# Side-chain changes in an antibody against GTP-dependent dephospho-CoA kinase

The starting design is an antibody Fv that sits against helices, strands and loops of the GTP-dependent dephospho-CoA kinase of Pyrobaculum arsenaticum.

Target: MTCYKLSRRRDLFAFPYPLTVWRDPPRSVEVVRDFVESYDIRHIYTVGDVVTRNFLEYGLAPTSVAVDEKTRRGIKVEGLGLYKRVIRVNNPPGYITEEAWAAVEEAVEGGVLIKVDGEEDMLSLAFIKLAPPRSVVAYGHYLGALVAIPVDWYRDSILRLFNYLEQCQQKA

Starting design: VH: EVQLLESGGDLVQPGGSLRLSCAASGFTFSSYAMSWVRQAPGKGLEWVSAISGSGGRTNYADSVKGRFTISRDNSQNTLYLQMNSLRVEDTAVYICAKEWMYWYGYFDYWGQGTLVTVSS VL: DIQMTQSPSSLSASVGDRVTITCRASQGISSWLAWFQQKPGKAPKSLIYAASKLEDKVPTQFSGSGSGTDFTLTISSLQPEDFATYYCQQYYDYPYTFGGGTKVEIK

Folding the sequences together gives this model.
Amino acid sequence: MTCYKLSRRRDLFAFPYPLTVWRDPPRSVEVVRDFVESYDIRHIYTVGDVVTRNFLEYGLAPTSVAVDEKTRRGIKVEGLGLYKRVIRVNNPPGYITEEAWAAVEEAVEGGVLIKVDGEEDMLSLAFIKLAPPRSVVAYGHYLGALVAIPVDWYRDSILRLFNYLEQCQQKA
Amino acid sequence: EVQLLESGGDLVQPGGSLRLSCAASGFTFSSYAMSWVRQAPGKGLEWVSAISGSGGRTNYADSVKGRFTISRDNSQNTLYLQMNSLRVEDTAVYICAKEWMYWYGYFDYWGQGTLVTVSS
Amino acid sequence: DIQMTQSPSSLSASVGDRVTITCRASQGISSWLAWFQQKPGKAPKSLIYAASKLEDKVPTQFSGSGSGTDFTLTISSLQPEDFATYYCQQYYDYPYTFGGGTKVEIK
Repeated sequence: MTCYKLSRRRDLFAFPYPLTVWRDPPRSVEVVRDFVESYDIRHIYTVGDVVTRNFLEYGLAPTSVAVDEKTRRGIKVEGLGLYKRVIRVNNPPGYITEEAWAAVEEAVEGGVLIKVDGEEDMLSLAFIKLAPPRSVVAYGHYLGALVAIPVDWYRDSILRLFNYLEQCQQKA
Repeated sequence: EVQLLESGGDLVQPGGSLRLSCAASGFTFSSYAMSWVRQAPGKGLEWVSAISGSGGRTNYADSVKGRFTISRDNSQNTLYLQMNSLRVEDTAVYICAKEWMYWYGYFDYWGQGTLVTVSS
Repeated sequence: DIQMTQSPSSLSASVGDRVTITCRASQGISSWLAWFQQKPGKAPKSLIYAASKLEDKVPTQFSGSGSGTDFTLTISSLQPEDFATYYCQQYYDYPYTFGGGTKVEIK
């Protein structure tokens, strides 16, 4: 039973961790593609509507994706039919709920679209924790960059952010 | 609708060369790794080669390494297999397969194949 | 190279029978295993991915299980249209490798 909420040091969660790509698409996706191919990355996970759309549109189809579709009404993410398993979860801002965590546990196996009612951004931490070796987790930075975390190099560093989360209690 | 149409299979003598093509449609070709899989008459499936969506990475089965070259032309939505120094044991139906994701390794669509016969 | 050992190589069964096909990897491959069905003269058809997840429109008599090195395809109640050869395939790493196949004949 795993549930977390953001407690303190929100600034550390907004830090532009390596790899951070300060280029507009399609260039941002091309940089990640070059990295994925150069380092034999096998699994690509995207969190967020914009990053997911760009990866699908510019030729780097992710292994699994998480989107909320709620906050980007003018943004159409084509290609989501690729994902044969769709999981819907509730995830309030600043949380990783039990159902969101379980959804990511399934999604790291591939072929999953997680549709989030609420905010999906914290799910990037769950993906970073749970992804197999040779994975990249990509999400958007609030200043407009693309962040792509190669878990083999940075998982342990990113997992220290869990010290700034509290375990939450799920009401039955 | 995803379609994979192979061509170029023929009868050739041992030591000969042949180039296979696979025309792809119904999906963004450059977004997916592609593979060749072969099946000798009456035998099982054998993976032959794969190429990344960009064409920047290739992989080969040991049985064909050094003799076969996989390539792709993303502007023409076409996958190729150049086969050199052909042997009798290369006789098979060669099947074009699309990986589900960029590098996932699971094939969600298959062509019908093109027959290559290597005999004297 | 990851060797996939599939058994049995063939079997005969009656409509309604439970059929079990096994596949063993020479090393751990997590859950990165697929099952395909192939009928004579046809391209392979995808049945199961990630060891246990059914492809779209695959009938529910098919199920997959296992992780690591030992995997099973089960047909819970064999139907006339299930006559075919079945292959497992690991996609853990290159070179991708297939099991030798299991020919299922219906009496």

All structures and binding outcomes here are computed predictions, not measurements. Numbering is sequential along each chain. Binder residues are marked heavy or light, and unmarked residues are the target's.

The loop from heavy W100 to heavy Y104 forms the centre of the interface, reaching from E37 and R42 to T63, L82 and Y83. Heavy S52, heavy S54 and heavy R57 gather around E37. Light W32 rests on H43 and P132, and the light chain forms salt bridges to K84, E106 and R134. Each trial modifies the current lead, initially this design.

## Trial 1: heavy M101T, light W32L, light E55Q

With these changes introduced, predicted affinity probably falls, and the starting design stays. The shorter heavy T101 touches P62 and T63 but leaves L82 and Y83. Light L32 keeps H43 but loses P132, and uncharged light Q55 gives up the K84 salt bridge. Any of these losses could matter.

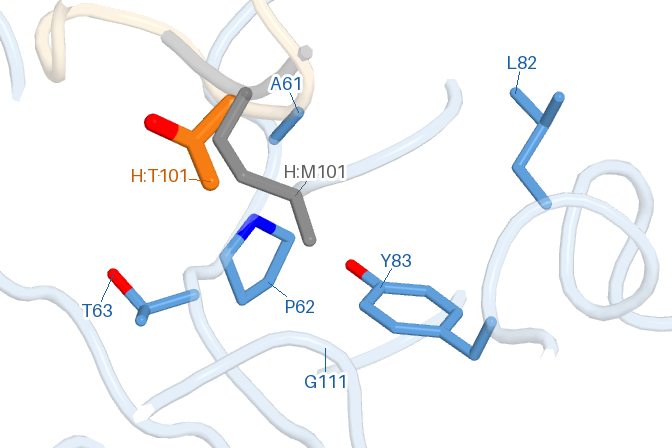
Heavy M101T near T63, L82 and Y83, with the old side chain gray, the new one orange and target residues blue. The close-ups each come from a single predicted structure, whose polar contacts are dashed; a bond that most other predictions lack is treated as absent in the text.

## Trial 2: heavy G53K, heavy W100E, light Y96W

For this set, the predicted binding verdict is strongly unfavorable, and it is dropped. The variant cannot be placed reliably, so its contacts are unknown. In the current lead, heavy W100 lies against K84 and G111, light Y96 hydrogen-bonds to R42, and heavy G53 grazes E37. Lost packing, a lost hydroxyl or crowding could each be responsible.

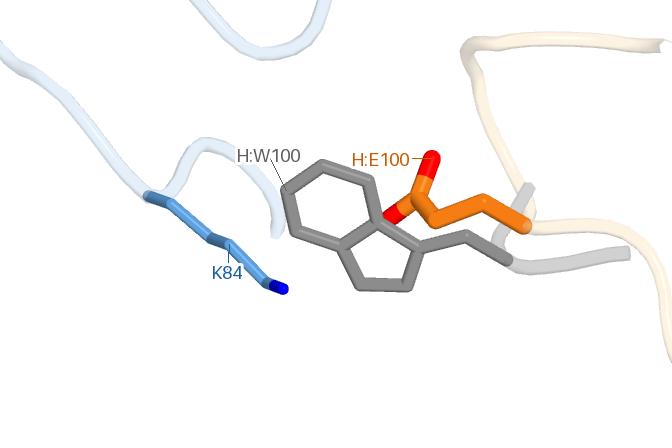
Heavy W100E and K84, with the old binder laid onto the new pose.

## Trial 3: heavy S30D, heavy N59Y, heavy E99D

Predicted binding after these changes is much stronger, and the variant becomes the current lead. Heavy Y59 reaches D40 with a hydrogen bond, where asparagine has no lasting contact. Heavy position 30 still only brushes G59, and heavy position 99 stays off the target. Elsewhere, light D56 gains a salt bridge to K84 and light D93 to R42. The tyrosine's reach is a plausible cause, but it is not tested alone.

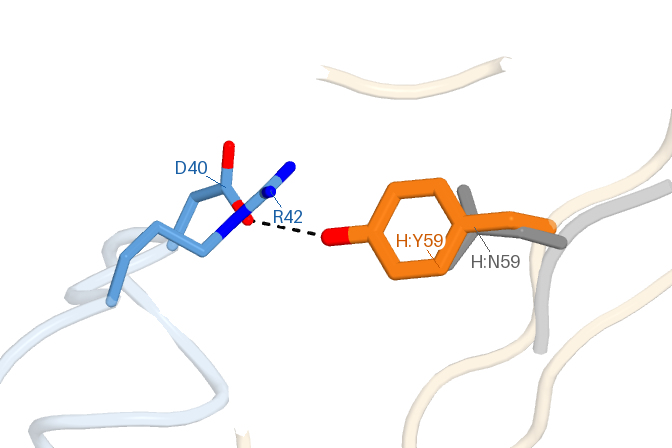
Heavy N59Y beside D40 and R42.

## Trial 4: heavy R57Y, heavy M101Y, heavy Y102D

In the modelled complex, this combination sharply reduces affinity and is discarded. No dependable pose emerges. In the current lead, heavy Y102 lies across R33, G59, L60 and A61 and hydrogen-bonds to E37, so aspartate may both remove packing and repel E37. The other changes could also disturb contacts at E37 and around L82.

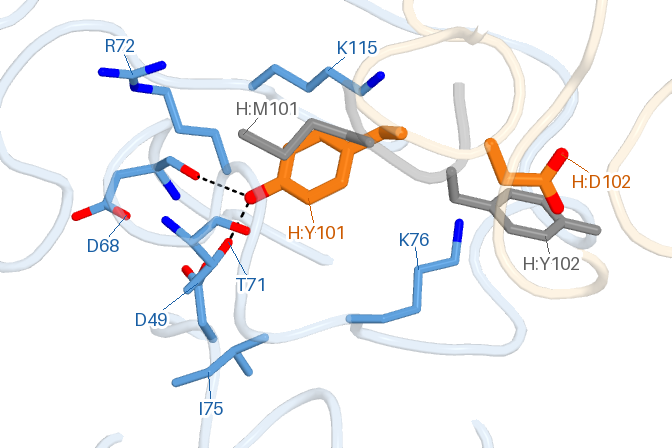
Heavy M101Y and heavy Y102D with D68, T71, R72 and I75, the old binder laid onto the new pose.

## Trial 5: heavy D30S, heavy W103F, light Y92W

With these changes in place, predicted affinity rises, and all are carried forward. Heavy F103 keeps E37 and R42 and adds the nonpolar V36. Light W92 retains a backbone hydrogen bond to R134 and lays its broader ring on P132. Either ring may fit better. Heavy S30, like the aspartate, hardly meets G59.

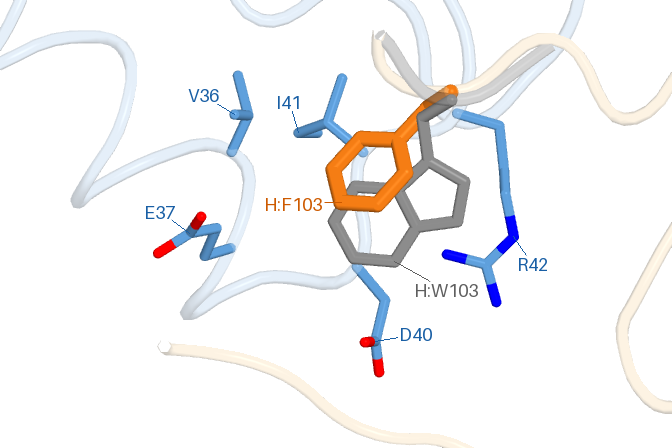
Heavy W103F among V36, E37 and R42.

## Trial 6: light W32S

Looking at light W32S, the computed verdict is unfavorable, so tryptophan stays. Its ring covers H43 and E109, whereas serine holds no stable contact. Heavy-chain hydrogen bonds to D40 and A61 also disappear. This isolated change suggests that the site needs a large packing surface.

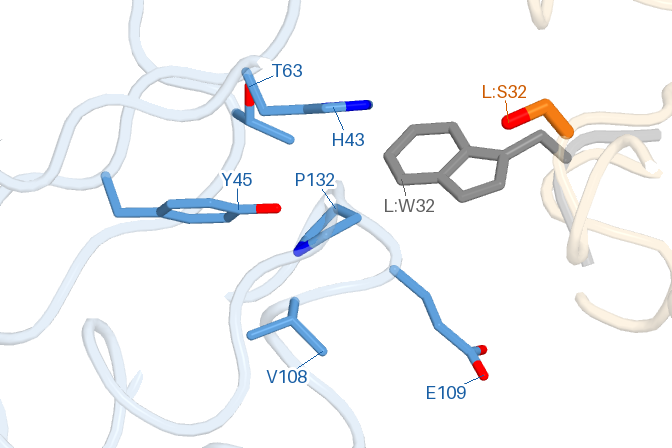
Light W32S near H43, E109 and P132.

## Trial 7: light S30R, light W92D

Modelled binding after this pair is about the same, and the current lead stands. Light D92 gives up P132 and moves its backbone hydrogen bond from R134 to R42. Light R30 and light W32 pick up P132, which may compensate.

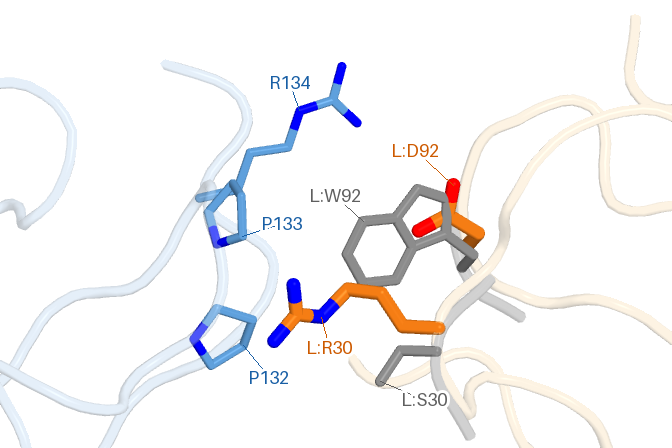
Light W92D and light S30R by P132, P133 and R134.

## Trial 8: heavy S30R, light S30R

This variant is predicted to be affinity-neutral and is not kept. Both arginines reach farther than serine: heavy R30 hydrogen-bonds to the E57 backbone, and light R30 meets P132. Light-chain contacts with R134 and R42 are lost, possibly offsetting the gains.

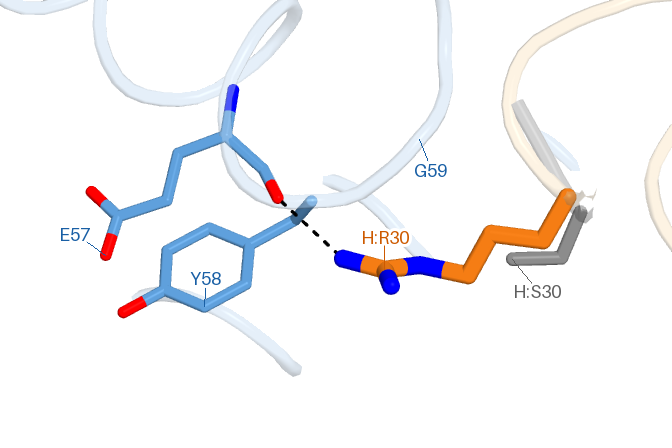
Heavy S30R beside E57, Y58 and G59.

## Trial 9: heavy R57K

With heavy R57K introduced, expected affinity holds steady, and arginine stays. Lysine preserves both the packing against E37 and the D40 salt bridge, so either long, positive side chain seems to suit this acidic patch.

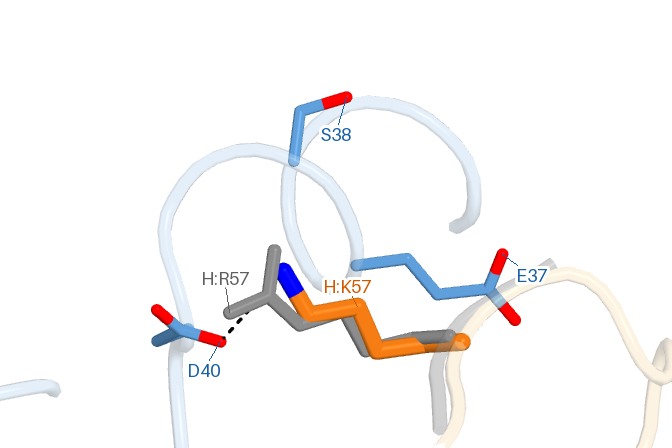
Heavy R57K near E37, S38 and D40.

## Trial 10: heavy A33S, heavy M101F

For this pair, the predicted verdict is slightly favorable, and both join the current lead. Heavy F101 keeps methionine's contacts with T63, L82 and Y83 and extends to P62 and G111. The ring probably fills this largely nonpolar patch more fully. Heavy position 33 stays off the target, though an indirect contribution remains possible.

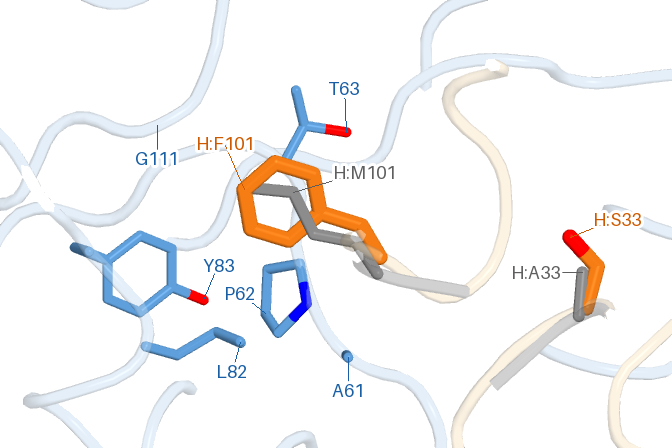
Heavy M101F and heavy A33S with P62, T63, L82, Y83 and G111.

## Trial 11: heavy T28K, heavy S30R

Computed binding after these changes is essentially unchanged, and neither is adopted. Both long side chains hydrogen-bond to the E57 backbone, which their predecessors do not, and heavy R30 lies along Y58 and G59. Meanwhile heavy Y59 loses its bond to D40 and heavy W100 its packing on L82, perhaps an even trade.

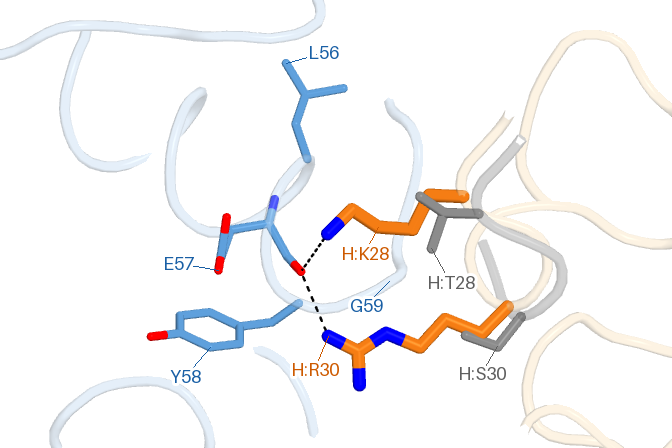
Heavy S30R and heavy T28K near E57, Y58 and G59.

## Trial 12: heavy T28K

On its own, heavy T28K is affinity-neutral in the prediction and is left out. Lysine again reaches the E57 backbone, where threonine has no steady contact. A hydrogen bond at the rim may gain little because water competes for it.

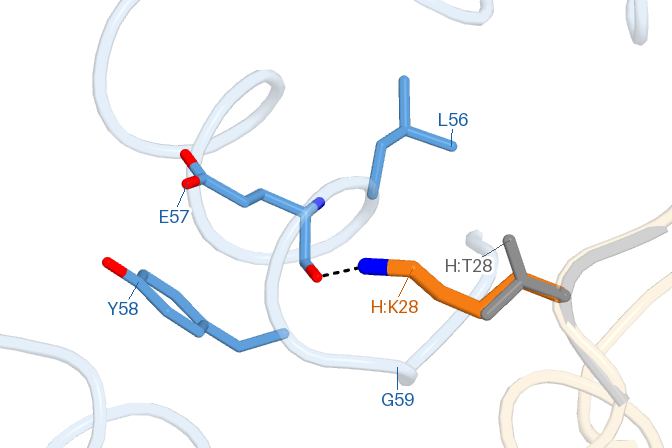
Heavy T28K beside L56, E57 and Y58.

## Trial 13: light W92D

With light W92D alone, predicted affinity stays level, and tryptophan is retained. Aspartate keeps the backbone bond to R134, adds another to R42 and forms a salt bridge with R134. The charge suits this basic patch, but polar contacts lost at D40 and E106 may cancel the benefit.

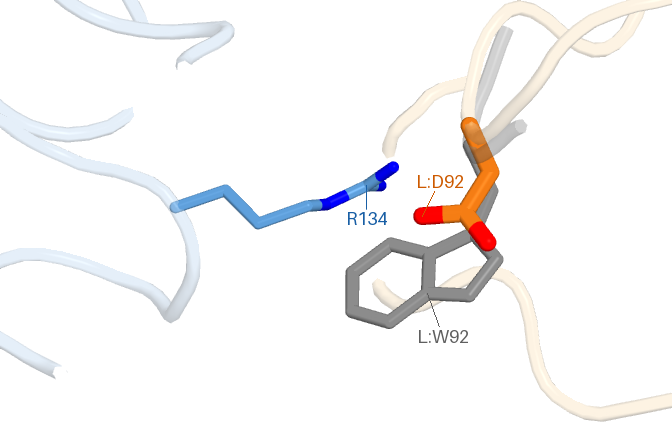
Light W92D next to R134.

## Trial 14: light S31Y

Looking at light S31Y, the modelled verdict is neutral, so serine stays. Tyrosine leans on E109, which serine only skims, while heavy Y102 loses packing at G59 and A61. The added bulk appears to redistribute contact without improving the fit.

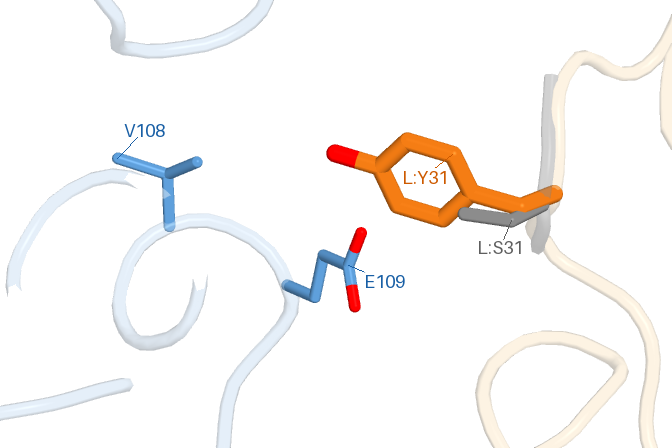
Light S31Y by V108 and E109.

## Trial 15: heavy S30R, light S30R

Predicted binding after this pair is slightly stronger, and the variant becomes the current lead. Heavy R30 again bonds to the E57 backbone, while light R30 only grazes P132 and P133. Light W92 gains packing on P132, and light K53 on E106. The same pair is neutral in trial 8, before heavy A33S and heavy M101F, so its small benefit may depend on the background.

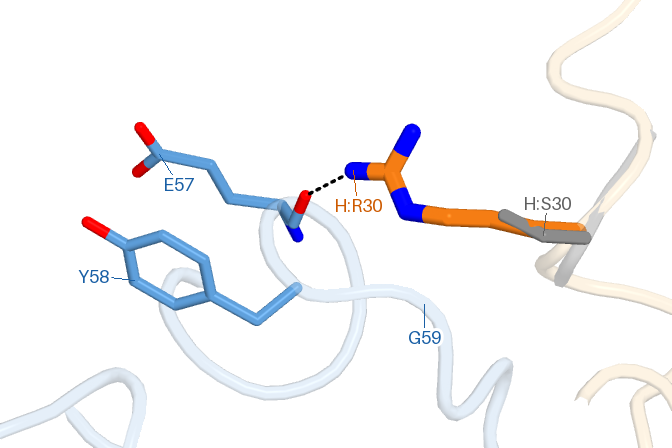
Heavy S30R with E57, Y58 and G59.

## Trial 16: heavy R30S, heavy S33A, light W92E

Together these changes are predicted to reduce affinity slightly, and they are set aside. Heavy S30 loses the E57 bond, and light E92 leaves P132 and R134 for a glancing contact with R42. Heavy position 33 has no steady contact either way. Since aspartate is tolerated at light position 92, negative charge alone is an unlikely explanation.

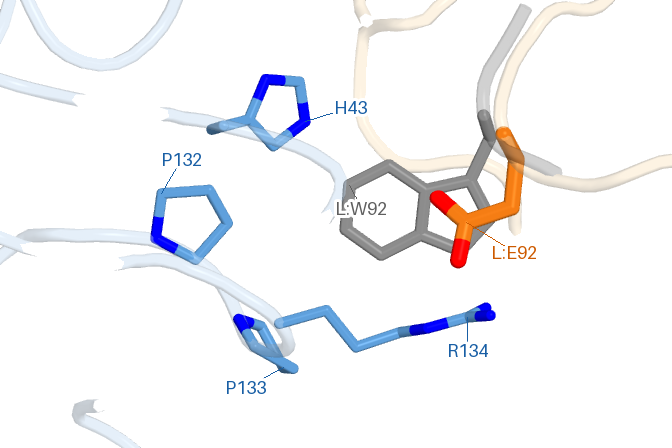
Light W92E near H43, P132 and R134.

## Trial 17: heavy W100Y

With heavy W100Y introduced, computed affinity holds about steady, and tryptophan remains. Tyrosine loses G111 but keeps the hydrogen bond to the L82 backbone and the packing on L82 and K84. Either ring, each bearing a hydrogen-bond donor, seems to serve.

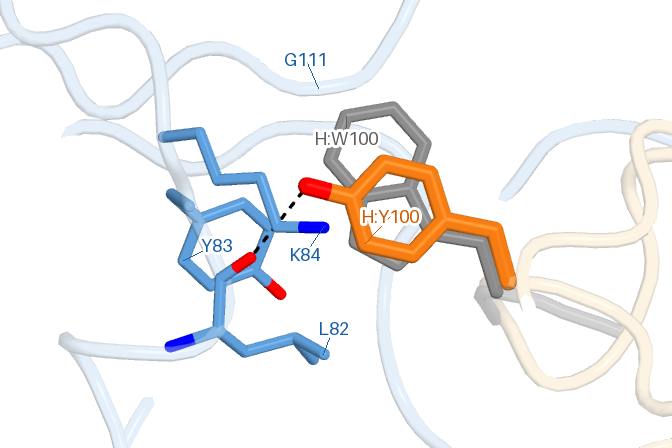
Heavy W100Y among L82, K84 and G111.

## The resulting design

The best design comes from trial 15 and is predicted to bind far better than the start. It carries S30R, A33S, N59Y, M101F and W103F in the heavy chain, and S30R and Y92W in the light chain.

Final design: VH: EVQLLESGGDLVQPGGSLRLSCAASGFTFRSYSMSWVRQAPGKGLEWVSAISGSGGRTYYADSVKGRFTISRDNSQNTLYLQMNSLRVEDTAVYICAKDWFYFYGYFDYWGQGTLVTVSS VL: DIQMTQSPSSLSASVGDRVTITCRASQGIRSWLAWFQQKPGKAPKSLIYAASKLEDKVPTQFSGSGSGTDFTLTISSLQPEDFATYYCQQYWDYPYTFGGGTKVEIK

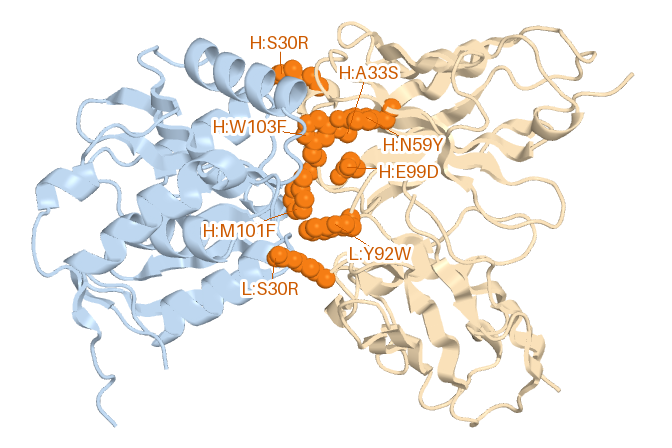
The whole final complex, target pale blue and binder pale orange, with side chains that differ from the start as orange spheres.

## What this target wants from a binder

The predictions favor an aromatic centre. Heavy position 100 takes tryptophan or tyrosine, bonded to the L82 backbone. Heavy F101 covers the patch around L82, heavy Y102 joins E37 to A61, heavy F103 reaches V36, and heavy Y104 holds E109. Light W32 supplies a broad ring against H43. Heavy Y59, part of the largest gain, offers a hydroxyl to D40 or R42.

Around that centre, the favored designs match charges: arginine or lysine at heavy position 57 near E37 and D40, and acids at light positions 55, 56 and 93 facing K84, R42 and R134. Light position 92 accepts tryptophan or aspartate. Extra rim contacts at E57 or E109 add little or no predicted affinity.

The clearest thing to avoid is shrinking light W32. Acids at heavy positions 100 and 102 and threonine at heavy position 101 are also suspect, although each is tested only alongside other changes.